The target, a bacterial STAS domain-containing protein: MLKITRVTGTGTTTLMVSGRIRAEELPDLRRSVEAEPTRDVVLDLSEVSLVDVEVVRFLLHCEMQGIRLAHCPAYVREWMVREKRPP

The starting design, a 63-residue minibinder: SSSEEREEIREMVRQFTAYFGNPDFERAALRALEKARDNEIEEVARWIQRVFEVFARIRRAAA

Predicted complex (target, then binder):
């Protein structure tokens, strides 16, 4: 089950994400990210276990938009790298 | 529910396998998930993640 905890500091909002993340849960995660349009956002992925490919694609878009990914699991990072490159 | 959790994990394994290969592990993971008790599902998911970490590292090293 996806859990999102928001920690707001000066100029930075950290979204602590835990559990398995599915494509069905992306609207909730997207809404949490978009609630901070004028602040630096960090996604802390230290407690994330399994993701599907739509989540991988979402994380790629987040990075392209300047959102930082903290503690991204190594396999998720490798999947993101592979999704970025053509076959 | 535990049925929904099992289905979600199965799909994640299938998707990872589509990108990284390794159908032998896919079969082992799906079998382990099928045999898991409801209170063991999270443990199986963490084991799957650990193996994904290994396979991703091997594929990076081979590239």
């Amino acid at each position: 089950m996806l859990k999102i905890t928001r920690v707001t500091g000066t100029g930075t909002t950290t979204l602590m994400v835990s559990g398995r993340i599915r494509a069905e849960e992306l609207p909730d995660l997207r809404r949490s990210v978009e609630a901070e349009p004028t602040r630096d956002v960090v996604l802390d992925l230290s407690e994330v276990s399994l993701v599907d490919v739509e989540v991988v694609r979402f994380l790629l878009h987040c990075e392209m938009q300047g959102i930082r990914l903290a503690h991204c699991p190594a396999y998720v990072r490798e999947w993101m790298v592979r999704e970025k490159r053509p076959p | 529910s535990s049925s929904e959790e099992r289905e979600e994990i199965r799909e994640m394994v299938r998707q990872f396998t589509a990108y990284f290969g390794n159908p032998d592990f896919e079969r082992a993971a799906l079998r382990a998930l099928e045999k898991a008790r409801d209170n063991e599902i999270e443990e199986v998911a963490r084991w799957i993640q650990r193996v994904f970490e290994v396979f991703a590292r091997i594929r990076r090293a081979a590239a």

The site ran from a basic target loop bearing Arg20 and Arg22, across a second loop around Leu50 and Asp52, to a helical surface presenting Val53, Ala74, Tyr75, Glu78, Trp79 and Arg82. The binder covered it mainly with helices 1 and 3. All structures, and all verdicts on whether binding rose, fell or held, came from computation rather than experiment. Below, mutated residues always belong to the binder, and the partners they contact belong to the target.

The first step, E42D/A45L, altered helix 3, where Glu42 formed a salt bridge with Arg20 and Ala45 lay against Leu50. Per the model, it probably lowered affinity sharply. Asp42 held no steady contact, and although Leu45 touched Arg20 and Leu50, the binder's Ile48 came away from Leu50. The shorter acid may have lacked reach, or the leucine may have propped the surfaces apart.

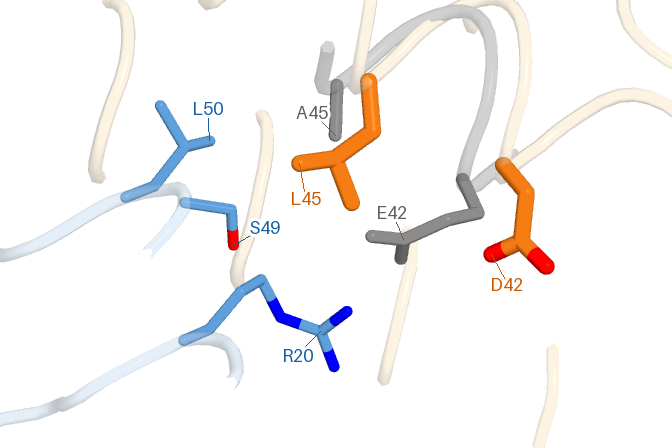
E42D/A45L beside the target's Arg20, Ser49 and Leu50, with old side chains gray, new ones orange and target residues blue. Only one of the repeated predictions is pictured each time, with dashes for its possible hydrogen bonds; a bond that most other predictions lack is treated as absent in the text.

A56H/R59K came further along helix 3, where Ala56 rested on Tyr75 and Glu78, and Arg59 sat near the similarly charged Arg82. The model suggested that it left affinity far lower than before. His56 touched only Glu78, and the binder's Gln49 lost its hydrogen bond to the target's Val48 backbone. Since lysine preserved the charge at 59, a poorly fitting ring at 56 seemed the likelier cause.

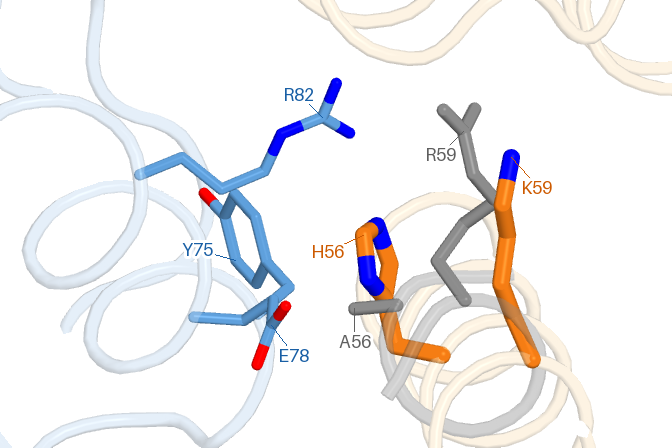
A56H/R59K with the target's Tyr75, Glu78 and Arg82.

In E11R/E53L, Glu11 of helix 1 had no steady partner, while Glu53 of helix 3 packed on Ala74 and Tyr75 and hydrogen-bonded to their backbone. Once these mutations were made, the predicted interaction was strengthened, and the variant became the current lead. Arg11 formed salt bridges with Glu24 and Asp52, while Leu53 kept the packing without the hydrogen bonds. Facing an acidic patch with a positive charge plausibly helped, though the mutations were not tested apart.

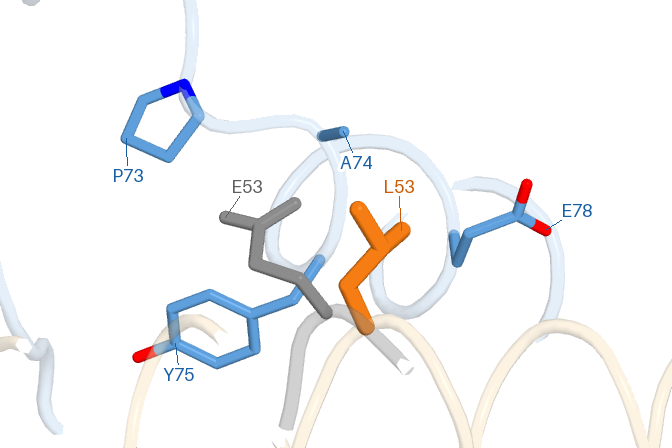
E53L with the target's Pro73, Ala74, Tyr75 and Glu78.

M12Q/F52M/L53D involved Met12 of helix 1, which lay across Arg20, Arg22 and Leu50 through Asp52, and in helix 3 Phe52, on Leu50 and Tyr75, and the new Leu53, on Ala74 and Tyr75. The variant behaved in the model as an improved binder and took over as the current lead. Gln12 hydrogen-bonded to the Ile21 backbone and to Asp52, Met52 retained the phenylalanine's partners, and Asp53 restored hydrogen bonds to the backbone of Ala74 and Tyr75. Satisfying these polar groups while keeping Leu50 covered may explain the joint gain.

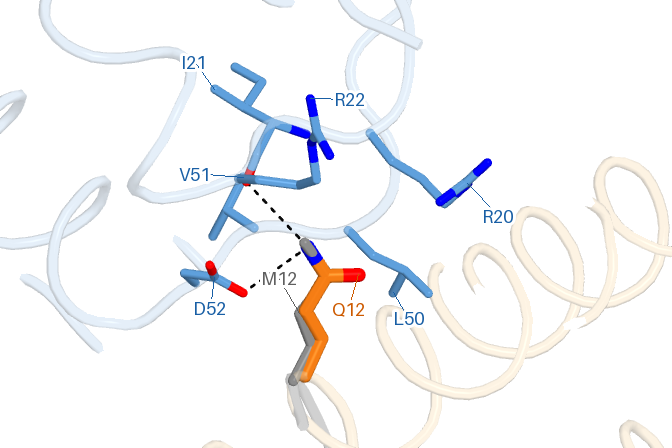
M12Q with the target's Arg20, Ile21, Arg22, Leu50, Val51 and Asp52.

The next step, I9Q/Y19I/Q49K, spanned the interface. Ile9 packed on Arg20 and Leu50, and Gln49 on Ser49 and Tyr75, while Tyr19, late in helix 1, lay against Val53 and Trp79 and hydrogen-bonded to Arg57, Arg82 and Glu83. Predicted affinity turned out much lower. The binder shifted, and none of the new residues held a steady contact. Removing hydrophobic packing and polar anchoring together probably unseated it.

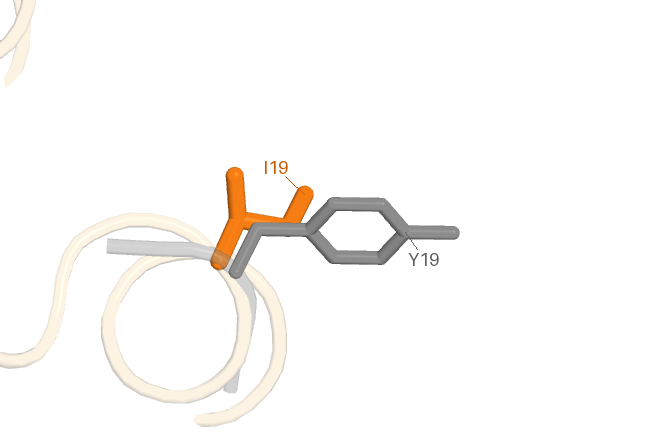
Y19I in superimposed binders, with no target residue near enough to draw.

E8W/A45V replaced Glu8 of helix 1, salt-bridged to Arg20 and Arg22, and Ala45, which rested on Leu50. The variant was predicted to bind far worse. Trp8 spread across both loops and Val45 touched Arg20 and Leu50, but the binder's Arg11 lost Asp52 and its Gln12 lost the Ile21 backbone. The added bulk apparently made its contacts at the expense of better ones.

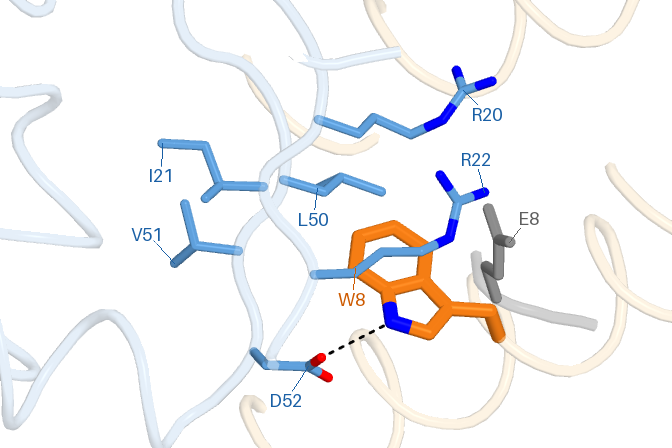
E8W with the target's Arg20, Ile21, Arg22, Leu50, Val51 and Asp52.

R11V/Q49L/R60Q changed Arg11, paired with Glu24 and Asp52, Gln49, set against Ser49 and Tyr75, and Arg60, which only grazed Glu78 near the end of helix 3. Per the model, it probably reduced affinity severely. The binder could not be placed reliably, so no new contacts could be read. Losing the salt bridges of Arg11 was one plausible contributor.

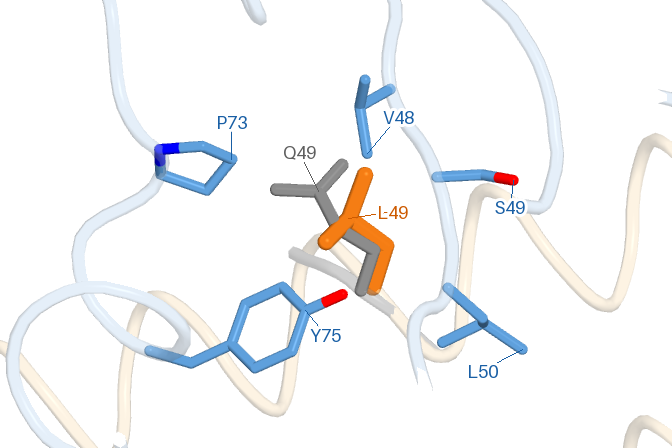
Q49L with the target's Val48, Ser49, Leu50, Pro73 and Tyr75.

Q12R/Y19F/E42A exchanged Gln12, bonded to Ile21 and Asp52, Tyr19, whose side chain bonded to Arg57 and Glu83, and Glu42, paired with Arg20. The model suggested that it left affinity lower than before. The binder adopted a different orientation in which none of the replacements had a steady partner. Phenylalanine lacks the tyrosine hydroxyl and arginine is longer than glutamine, so either could have disturbed the fit.

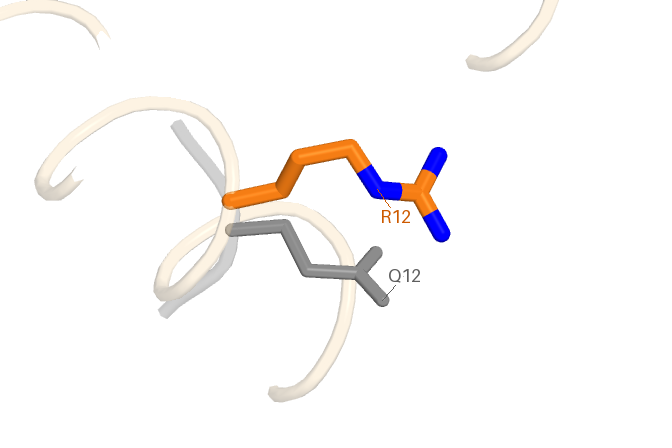
Q12R in superimposed binders, with no target residue within drawing range.

E5D/R59F acted at opposite edges of the interface, on Glu5, salt-bridged to Arg20, and Arg59, close to Arg82. With these mutations made, the predicted interaction was preserved at about the level of the current lead, which was retained. Asp5 kept the salt bridge, and Phe59 found no steady partner. Either acid seemed to serve at 5, and removing the like charge at 59 brought no evident benefit.

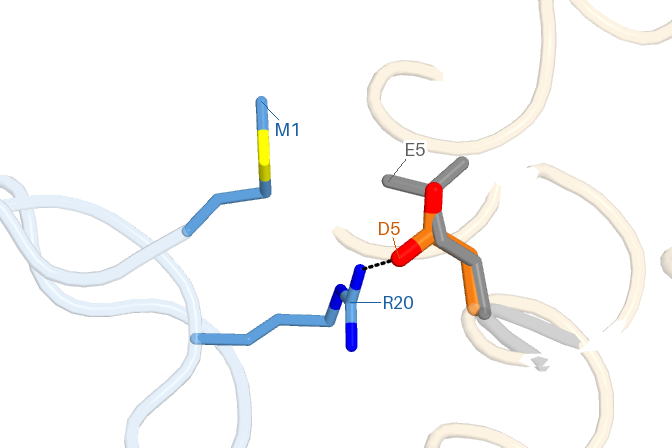
E5D with the target's Met1 and Arg20.

E8R/R59Y returned to Glu8, the partner of Arg20 and Arg22, and to Arg59 beside Arg82. The variant behaved in the model as a badly compromised binder. Arg8 put a positive charge next to Arg22, the binder's Ile9 left Arg20 and Leu50, and its Gln12 lost the Ile21 backbone. Tyr59 scarcely reached Arg82. As a similar ring had been tolerated at 59, repulsion at 8 was the more probable cause.

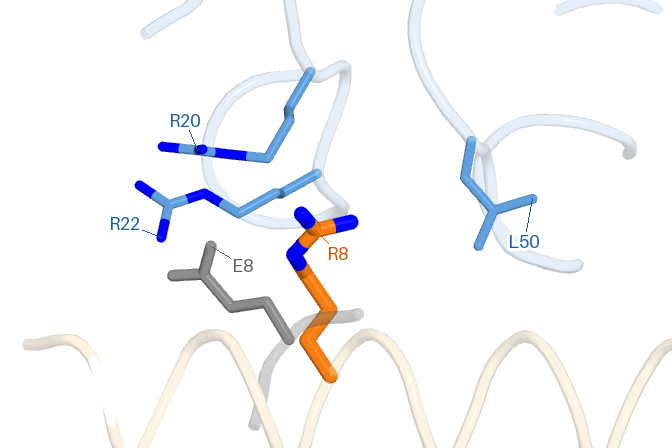
E8R with the target's Arg20, Arg22 and Leu50.

In Q15L/A56F, Gln15 of helix 1 hydrogen-bonded to the Val53 backbone and packed on Val53 and Trp79, while Ala56 lay on Tyr75 and Glu78. Computed affinity turned out far lower. Leu15 kept only the packing on Val53, Phe56 touched the same residues as alanine, and the binder's Tyr19 lost its bond to the target's Arg57. Leucine's side chain cannot hydrogen-bond, and the ring at 56 may have been too large.

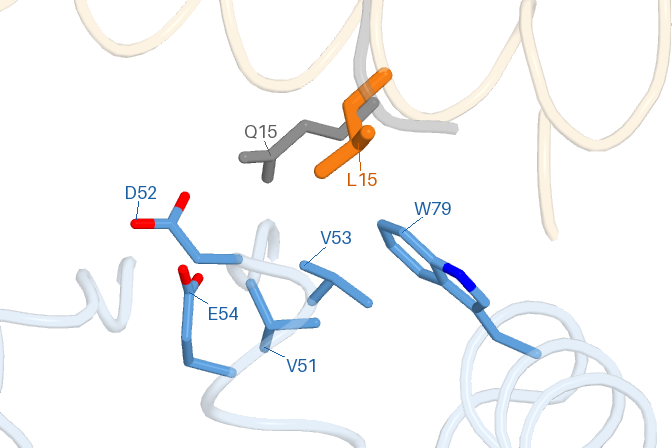
Q15L with the target's Val51, Asp52, Val53, Glu54 and Trp79.

Q15Y/D53Y put tyrosines in place of Gln15, bonded to the Val53 backbone, and Asp53, bonded to the backbone of Ala74 and Tyr75. The variant was expected to bind much worse. The binder docked differently, with neither tyrosine steadily engaged. Because leucine had been acceptable at 53, bulk or the change at 15 explained this better than the loss of the acid alone.

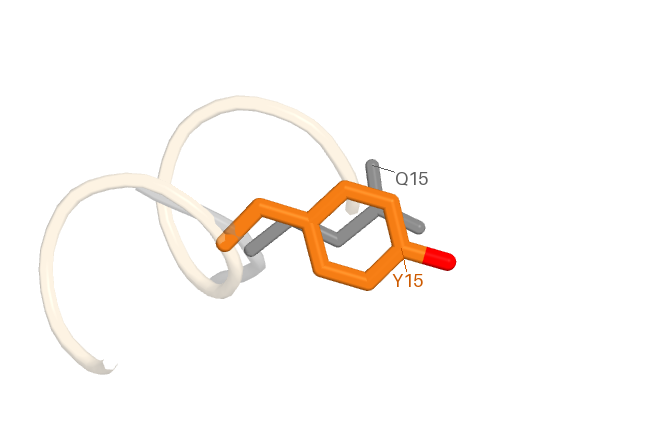
Q15Y in superimposed binders, with no target residue close enough to show.

G21P/F55Y altered Gly21, in the loop after helix 1, and Phe55, in helix 3, neither of which steadily touched the target. Per the model, it probably boosted affinity, and the variant became the current lead. The new residues also stayed clear of the target. The binder's Tyr19 gained packing on Arg82, but that had also appeared in unimproved variants, so the contacts did not explain the gain. Proline may have stiffened the loop next to the binder's Tyr19 and Phe20.

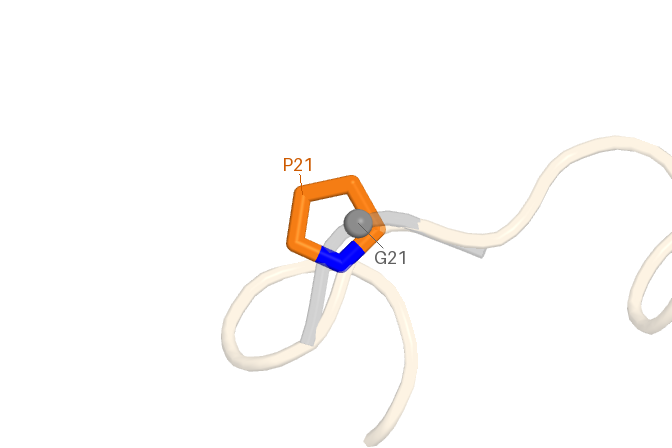
G21P, with no target residue near enough to draw.

Q15L/R46W combined a mutation of Gln15, on Val53 and Trp79, with one of Arg46 in helix 3, which formed a salt bridge and a backbone hydrogen bond with Glu47. The model suggested that it left affinity far below that of the current lead. No dependable binding arrangement emerged. Each mutation removed a polar anchor, and losing them on both helices may have left the binder without a defined seat.

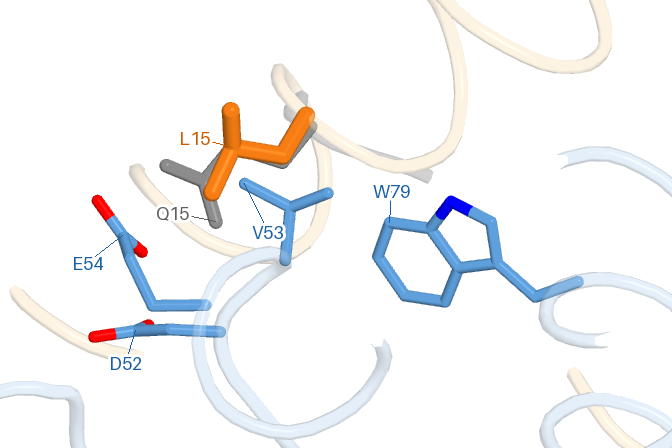
Q15L laid onto the earlier complex, with the target's Asp52, Val53, Glu54 and Trp79.

Q12R/I48A/Q49I replaced Gln12, bonded to Ile21 and Asp52, Ile48, packed on Leu50, and Gln49, against Ser49 and Tyr75. Once it was made, the predicted interaction was undermined. Arg12 bonded to the backbone of Ile21 and Leu50 and paired with Asp52, but sat near the positive Arg20, and the binder's Glu8 lost its salt bridges. Ala48 no longer reached Leu50, though Ile49 did. Charge conflict and thinner packing may have outweighed the new bonds.

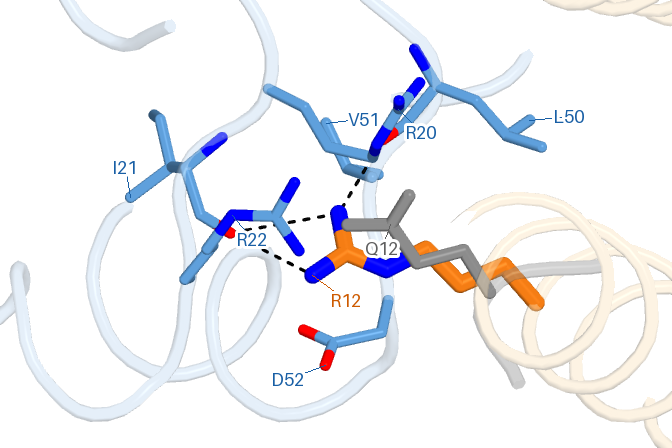
Q12R with the target's Arg20, Ile21, Arg22, Leu50, Val51 and Asp52.

I9H/R11Y changed Ile9, on Arg20 and Leu50, and Arg11, paired with Glu24 and Asp52. The variant behaved in the model as a greatly weakened binder. His9 kept the isoleucine's partners, but Tyr11 only brushed Asp52, and the binder's Gln12 lost its bonds to Ile21 and Asp52. The polar network of helix 1 seemed to unravel, through the missing charge, the altered packing or both.

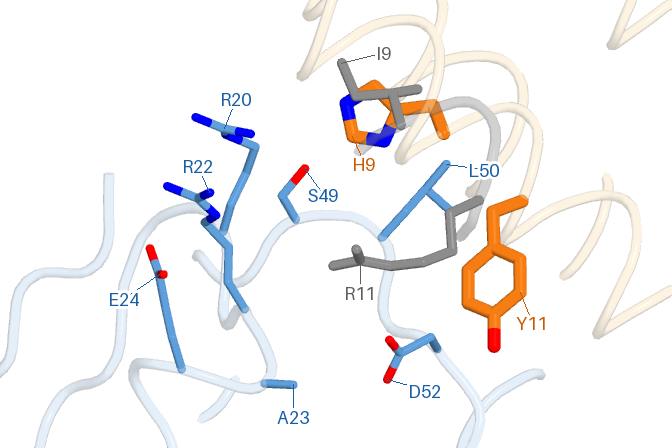
I9H/R11Y with the target's Arg20, Arg22, Glu24, Leu50 and Asp52.

Y19M/F20E/A45Q involved Tyr19, bonded to Arg57, Arg82 and Glu83, the loop residue Phe20, packed on Glu78, Trp79 and Arg82, and Ala45, against Arg20 and Leu50. Predicted affinity turned out drastically lower, and the binder's placement became uncertain. The mutations stripped aromatic cover from Trp79 and would have brought an acid near Glu78, either of which could have been costly.

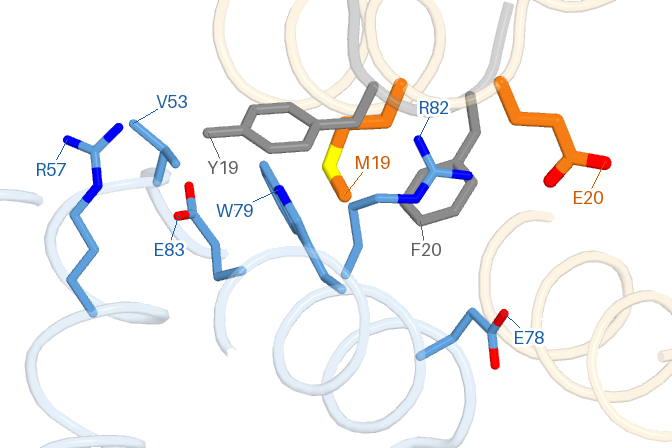
Y19M/F20E laid onto the earlier complex, with the target's Val53, Arg57, Glu78, Trp79, Arg82 and Glu83.

E8G/E42H removed Glu8, salt-bridged to Arg20 and Arg22, and Glu42, salt-bridged to Arg20. The variant was predicted to bind about as well as the current lead, which stayed in place. Gly8 hardly touched Arg20 and His42 had no steady partner, but the binder's Gln12 gained a hydrogen bond to Arg20. These salt bridges thus appeared dispensable, suggesting that earlier losses involving these positions arose from bulk, repulsion or accompanying mutations.

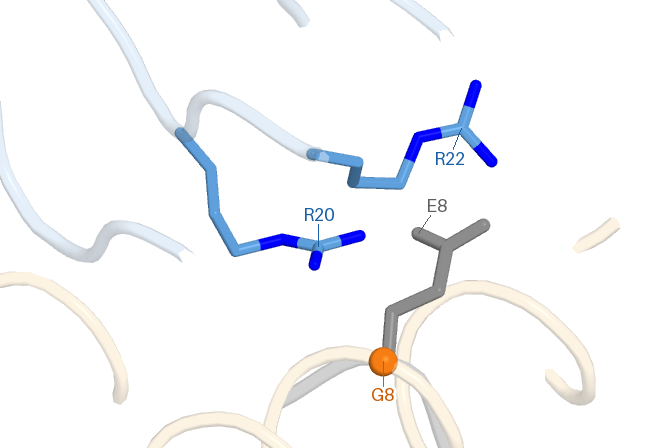
E8G with the target's Arg20 and Arg22.

Q15R/A56G altered Gln15, bonded to the Val53 backbone, and Ala56, which now rested on Ala74 and Tyr75. Per the model, it probably lowered affinity steeply. Arg15 gained a salt bridge with Glu54 and still touched Trp79, but gave up Val53, while Gly56 made only glancing contact with Ala74 and Glu78. The salt bridge apparently could not repay the lost backbone bond and packing, and glycine may also have loosened helix 3.

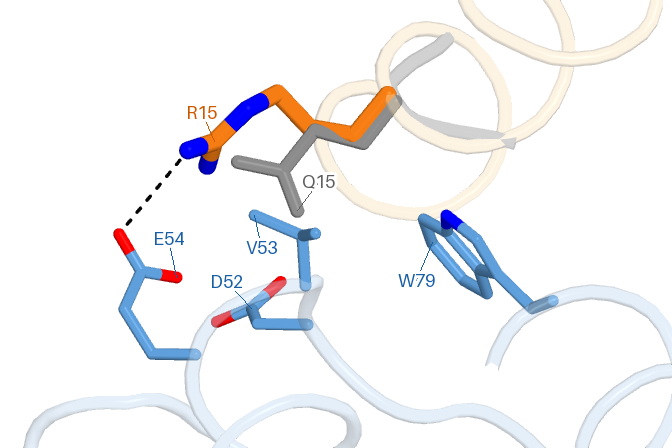
Q15R with the target's Asp52, Val53, Glu54 and Trp79.

The best design overall carried E11R/M12Q/G21P/F52M/E53D/F55Y and was predicted to bind far better than the start, with a confidently modelled interface.

Its sequence: SSSEEREEIRRQVRQFTAYFPNPDFERAALRALEKARDNEIEEVARWIQRVMDVYARIRRAAA

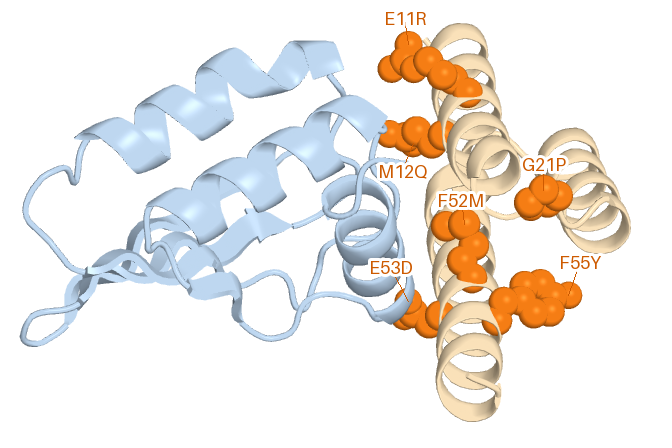
The whole final complex, with the target pale blue, the binder pale orange and side chains that differ from the start as orange spheres.

For this target, the predictions favored hydrophobic packing framed by well-placed polar groups, although mutations always came in combination and individual roles remained inferences. On binder helix 1, they favored a positive charge at 11 for the target's Glu24 and Asp52, glutamines at 12 and 15 to bond to the backbone of Ile21 and Val53, and a tyrosine at 19 to reach Arg57 and Glu83. The binder's Phe16 and Phe20 joined that tyrosine in covering the target's Trp79, while its Ile9, Ile48 and Met52 enclosed the target's Leu50. On helix 3, the favored design had alanines at 45 and 56, arginine at 46 for the target's Glu47, glutamine at 49, and aspartate at 53 against the backbone of Ala74 and Tyr75. Pro21 and Tyr55 of the binder helped as a pair without direct contact.

Binder positions 5, 8, 42 and 59 had some latitude. The predictions disfavored bulk or positive charge at 8, arginine at 12, larger side chains at 45 and 56, glycine at 56, and every replacement tried for the binder's Ile9, Arg11, Gln15, Tyr19 and Gln49.